The target is a cell wall hydrolase from a Geminicoccaceae bacterium.

Target sequence: MSWKVLAMAVTIGSSLIWTPADAQDVDAESRRMFALNLYHEARSEGREGMIAIGWVVLNRVADGKYPDSITGVITQKRGSRCEWGWWCDGKSDAPTEEGKWEEAQEIAGEMLGSQPPADPTGGALWFHETFRDRPGWMGSDVARTATLGRHHFYGRN

Starting minibinder sequence: MEEFYKSLSKEDQERVKEAAKKGSEAFSILSPEAQKRIKYLTKGNIEAMARFFRELNKYVKELE

All structures and binding effects described here are inferred by computation, not observed in experiments.

## Variant 1

What do E25V and S28D, both in one binder loop, do to the starting design?

They are predicted to improve binding, and this variant becomes the current lead. Binder E25 only grazes target G122, whereas V25 packs against target W55 and makes a backbone hydrogen bond to N59. Binder D28 lightly touches target D119 and A118, where serine had no stable partner.

A nonpolar side chain plausibly suits the tryptophan ring better than a charged one. However, the pose also shifts, bringing binder M1 against target L16 and W18, so the gain cannot be assigned to one contact.

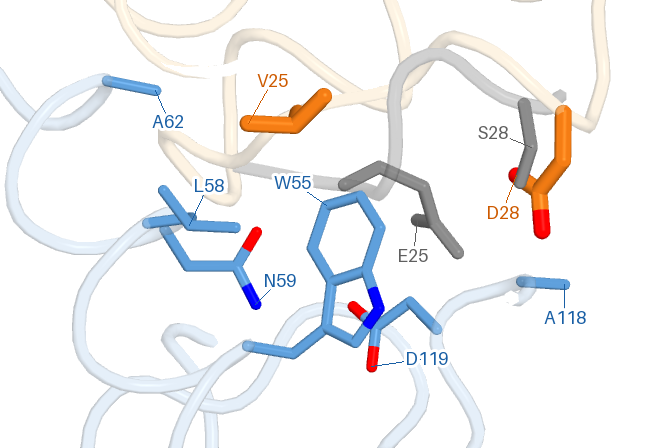
E25V and S28D near target W55, N59, A118 and D119, with the old binder laid onto the new pose, old side chains gray, new ones orange and target residues blue. Dashes in these pictures mark polar contacts in a single prediction; a bond that most other predictions lack is treated as absent in the text.

## Variant 2

How does the binder respond to M1R at its N-terminus and A50W in helix 4?

Predicted binding is greatly reduced, and both mutations are dropped. In the current lead, binder M1 contacts target L16 and W18, while binder A50 rests on target V61. The variant has no reliable pose to compare. Tryptophan may be too bulky for the space beside V61, though M1R could also contribute.

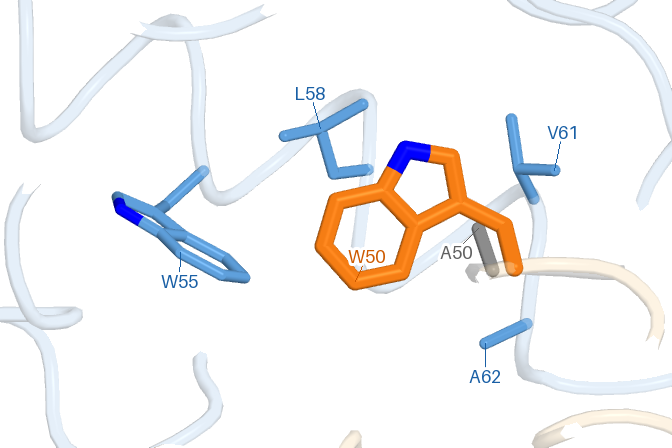
A50W with target W55, L58, V61 and A62.

## Variant 3

What happens with V25Y in the binder's loop and A50P in helix 4?

The modelled interaction gets weaker, so the current lead stays. Binder Y25 still lies against target W55, but without the backbone hydrogen bond to N59, and binder P50 still meets target V61. The pose shifts, giving binder I46 new contacts while M1 loses its hold on the target. Proline lacks the backbone NH that a helix needs, so it may distort helix 4, but its effect is not isolated.

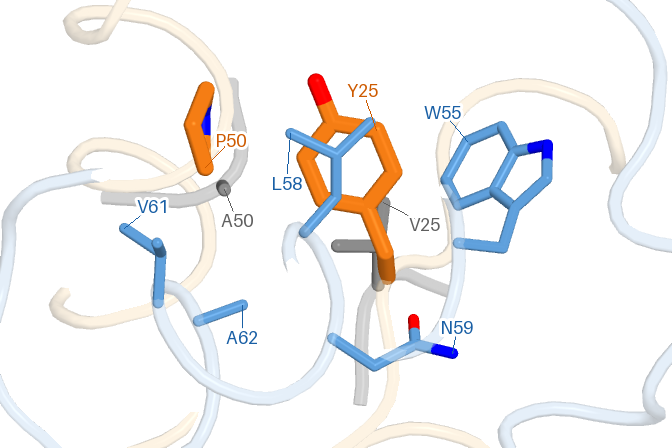
V25Y and A50P beside target W55, N59 and V61.

## Variant 4

And if V25Y is paired with E47L in helix 4?

Predicted binding is improved, and both mutations enter the current lead. Binder E47 packs against target I70 and hydrogen-bonds to its backbone. Leucine gives up that bond but reaches a wider nonpolar patch of target V26, V61 and I70, which may compensate. Binder Y25 keeps the contact with target W55, and binder A50 gains one with target A62. Since V25Y appears in the previous variant too, the different outcomes point to its partners.

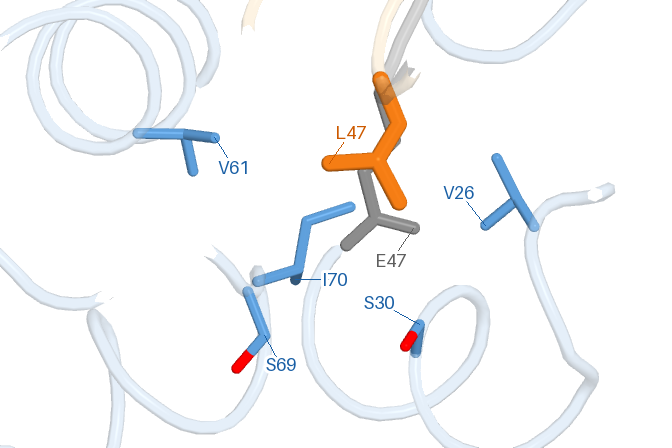
E47L among target V26, V61 and I70.

## Variant 5

What is the effect of two methionines, E2M in helix 1 and L47M in helix 4?

The modelled interface deteriorates sharply, and neither is kept. In the current lead, binder E2 shares a backbone hydrogen bond with target L16, and binder L47 covers target V26, V61 and I70. The variant cannot be placed with confidence. Methionine could in principle serve both roles, so these contacts do not explain the loss.

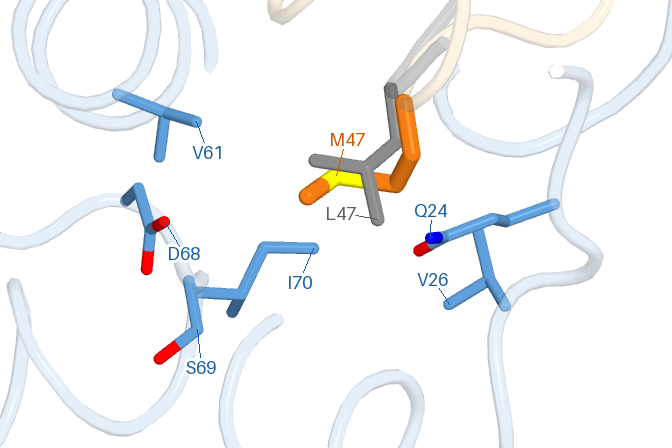
L47M with target V26, V61, S69 and I70.

## Variant 6

Do E3Q in helix 1 and Y59Q in helix 4 make a difference?

Predicted binding is essentially unchanged, and the current lead is retained. Binder position 3 trades a glancing contact with target L16 for one with I17. Binder Y59 packs against target L16, while Q59 has no lasting partner, which suggests that this packing contributes little.

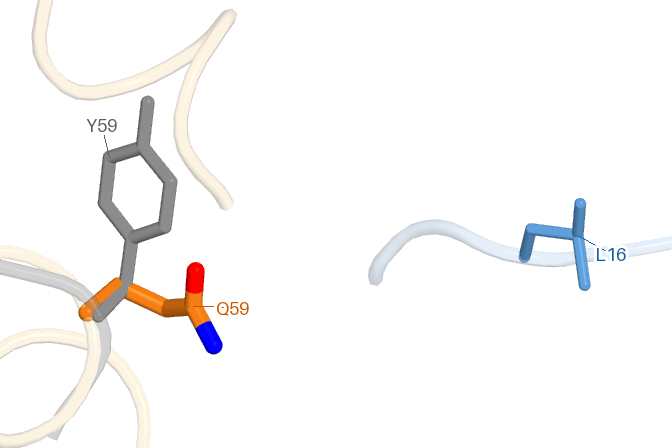
Y59Q and target L16.

## Variant 7

How do R51N and F53I, both in helix 4, fare?

They are predicted to impair binding severely and are discarded. No dependable pose emerges. In the current lead, binder R51 hydrogen-bonds to the backbone of target D68, and asparagine may be too short to do the same. Binder F53 only brushes target A62, although replacing it could disturb the binder's own fold.

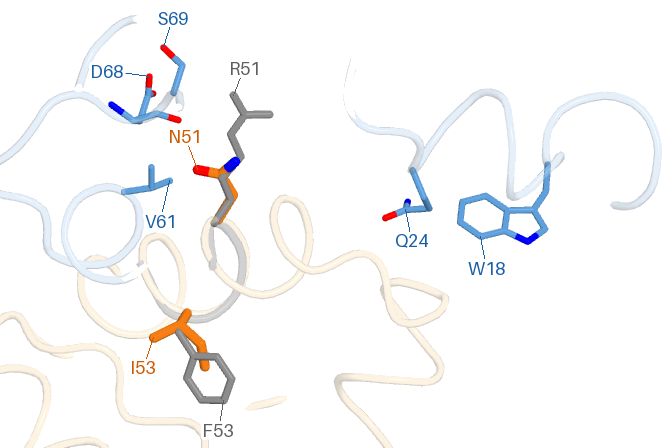
R51N and F53I near target V61, D68 and S69.

## Variant 8

What comes of combining E2F in helix 1 with L47E and A48D in helix 4?

The modelled interaction gets stronger, and all three pass into the current lead. The restored binder E47 again packs against target I70 and bonds to its backbone, despite the nearby negative charge of target D27. Binder F2 loses the backbone bond to target L16, and binder D48 loses alanine's contact with target A23.

The pose shifts as well: binder M1 leaves target L16 and W18, while binder K43 and R54 gain packing against target Q24 and D63, respectively. No single mutation can be credited, but the binder's N-terminal contacts appear dispensable.

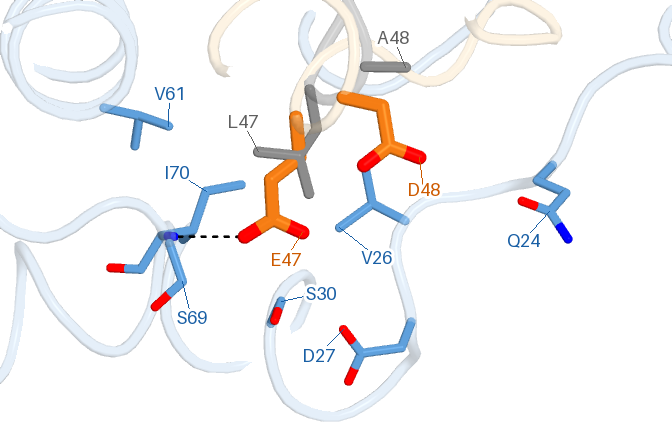
L47E and A48D with target Q24, D27, V61 and I70.

## Variant 9

What if K39M in helix 3 and R54M in helix 4 replace two positive charges?

This variant is far inferior by the score, has no trustworthy pose and is set aside. In the current lead, binder K39 hydrogen-bonds to the backbone of target S114, and binder R54 to the backbone of target V61, D63 and Y66. Methionine is similarly long and flexible but cannot donate these bonds, a likely reason for the loss. The two positions are not separated here.

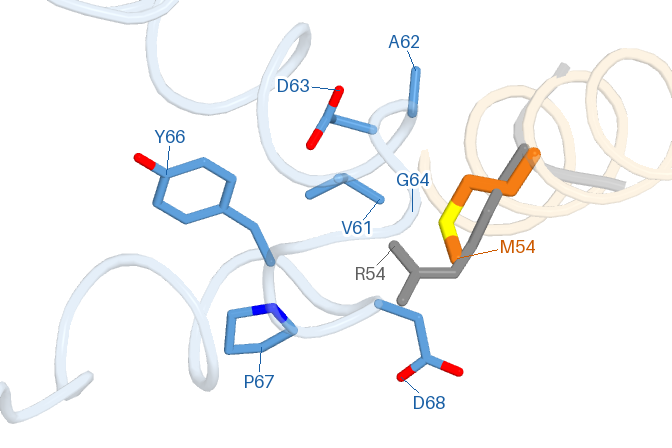
R54M, laid onto the earlier design's pose, near target V61, D63, Y66 and D68.

## Variant 10

Where do E47D and A50F take helix 4?

Predicted binding falls steeply, leaving the current lead in place, and the model finds no convincing pose. Aspartate may be too short to reach the backbone of target I70 as binder E47 does. Phenylalanine may crowd target V61 and A62, where binder A50 fits. That would agree with the A50W result, though neither aromatic residue is tested alone.

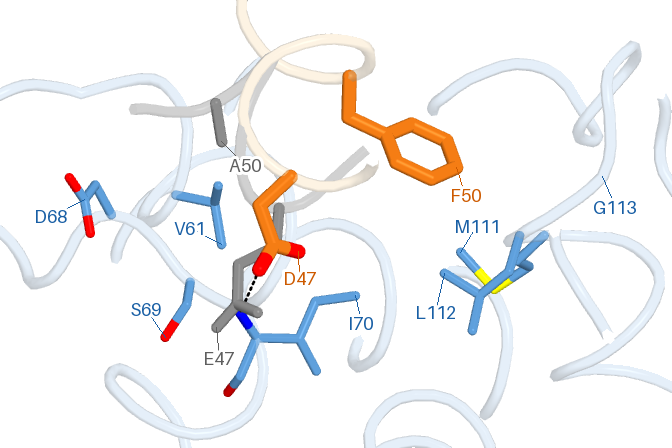
E47D and A50F with target V61, I70 and L112.

## Variant 11

How do the binder loop mutations Y25V and K43R compare with the current lead?

They are about level with it by the score and are not adopted. Binder V25 packs against target W55 and regains the backbone hydrogen bond to N59. Binder R43 keeps the backbone bond to target Q24 but loses lysine's packing there. Gains and losses may cancel, or valine and tyrosine may simply cover W55 about equally well.

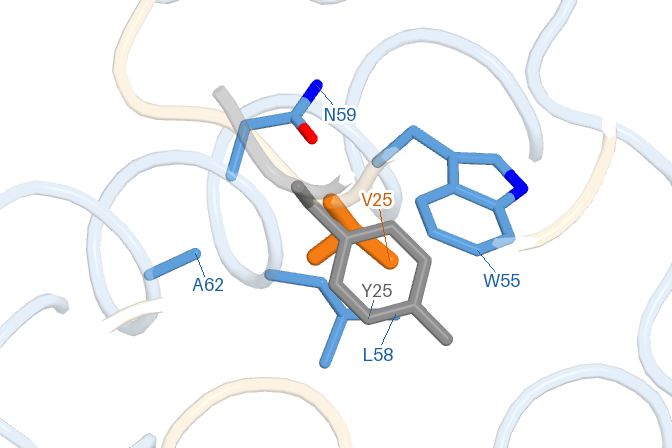
Y25V beside target W55, L58, N59 and A62.

## Variant 12

What follows from G44F, in the loop before helix 4, together with R51H in that helix?

The modelled interaction becomes much weaker, with no reliable pose, and neither mutation is carried forward. Binder G44 has no stable target contact, but glycine may allow a turn that phenylalanine resists. Histidine, shorter than arginine and mostly neutral, may fail to replace the bond from binder R51 to the backbone of target D68.

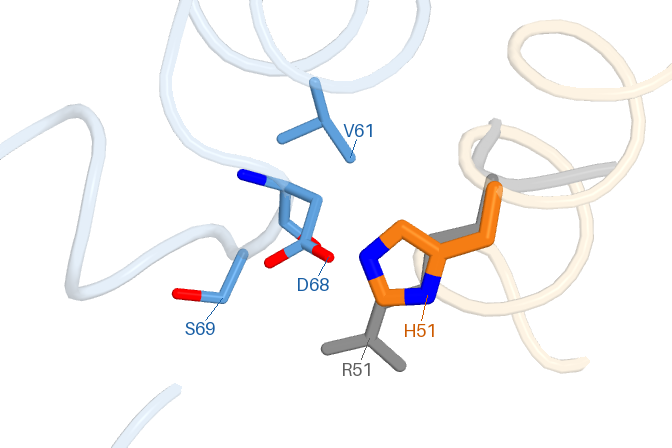
R51H, laid onto the earlier design's pose, with target V61, D68 and S69.

## Variant 13

What about R51F and F53L in helix 4?

The pair is predicted to impair binding heavily and is rejected. The binder cannot be confidently positioned, and a phenylalanine side chain has no donor for the backbone of target D68. Every replacement of binder R51 accompanies a large loss, which suggests that arginine matters here, although each comes with a second mutation.

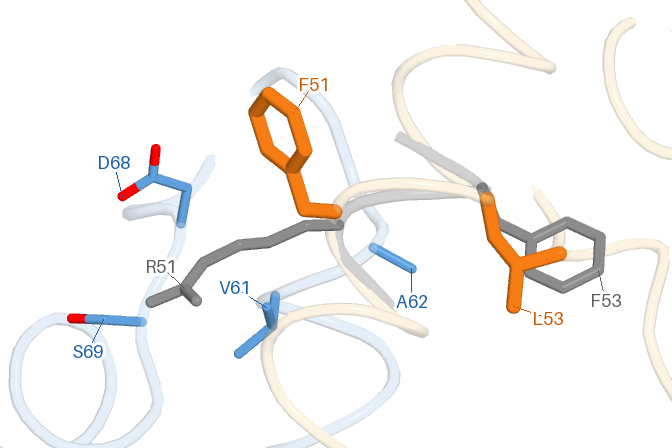
R51F and F53L near target V61, A62, D68 and S69.

## Variant 14

How does the interface take Y25W and N45K, in two binder loops?

The modelled interface deteriorates, so the current lead stands. Binder W25 extends beyond target W55 to L58 and A62 and hydrogen-bonds to N59. Binder K45 forms a salt bridge with target D27, but gives up asparagine's bonds to the backbone of target Q24 and D25. Binder K43 and I46 also lose packing against target Q24 and P116, respectively. The lost contacts may be worth more than the new ones, though tryptophan could carry its own cost.

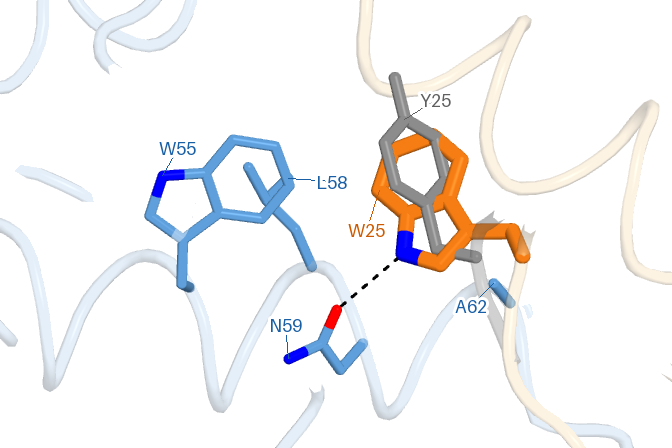
Y25W with target W55, L58, N59 and A62.

## Variant 15

What do F2E in helix 1 and A50L in helix 4 bring?

The variant is superior by the score and becomes the current lead. Binder position 2 has no persistent target contact with either residue. Binder L50 keeps alanine's contacts with target V61 and A62 and also reaches L58, which binder I46 no longer touches. Leucine probably fills this nonpolar patch more fully without the bulk of an aromatic ring, but a contribution from F2E cannot be excluded.

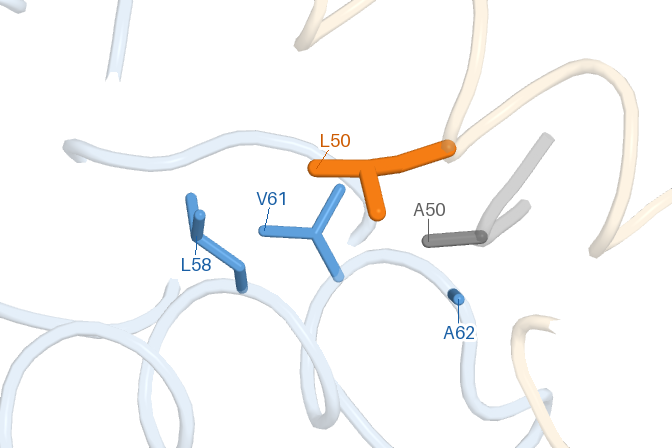
A50L against target L58, V61 and A62.

## Variant 16

What changes with K36E in helix 3 and R54K in helix 4?

Predicted binding stays about the same, and the mutations are not kept. Binder position 36 has no steady partner before or after. Binder K54 reproduces arginine's hydrogen bonds to the backbone of target V61, D63 and Y66, so either positive donor seems to serve. The bond from binder K39 to target S114 disappears at no evident cost, hinting that R54M is the more damaging half of variant 9.

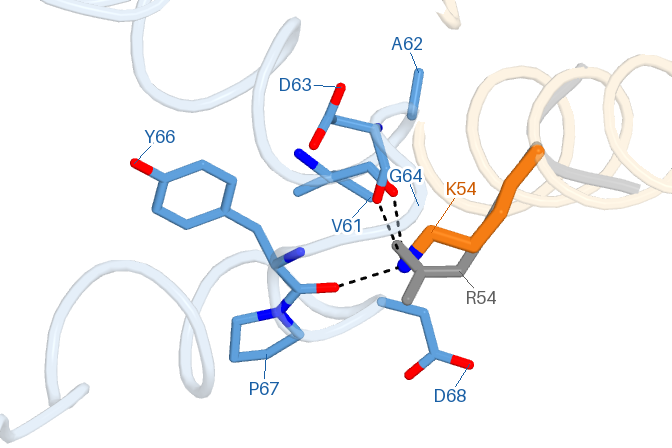
R54K with target V61, D63, G64, Y66 and D68.

## The overall best design

Variant 15 is the best design, with a confidently modelled interface and predicted binding far stronger than at the start. Its net mutations are E25Y, S28D, A48D and A50L.

Final sequence: MEEFYKSLSKEDQERVKEAAKKGSYAFDILSPEAQKRIKYLTKGNIEDMLRFFRELNKYVKELE

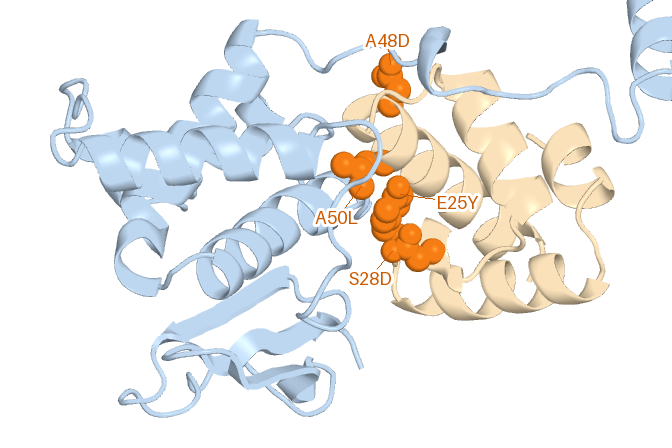
The whole final complex, with the target pale blue, the binder pale orange and side chains that differ from the start as orange spheres.

## What does this target want from a binder?

The predictions favor nonpolar packing flanked by hydrogen bonds to the target's backbone, mostly from helix 4. Binder position 50 suits a medium aliphatic residue, leucine, against target L58, V61 and A62. Binder I46 covers target L112 and P116, and tyrosine or valine at binder position 25 covers target W55.

Around that packing, they favor binder N45 for the backbone of target D25, binder R51 for that of target D68, and arginine or lysine at binder position 54 for target V61, D63 and Y66. At binder position 47, both glutamate and leucine appear in improved designs, with glutamate bonding to target I70 in the best.

The predictions disfavor binders with aromatic residues or proline at 50, replacements for R51, methionine at 54, aspartate or methionine at 47, or W25 together with K45. Each of these cautions is inferred from mutations made in combination.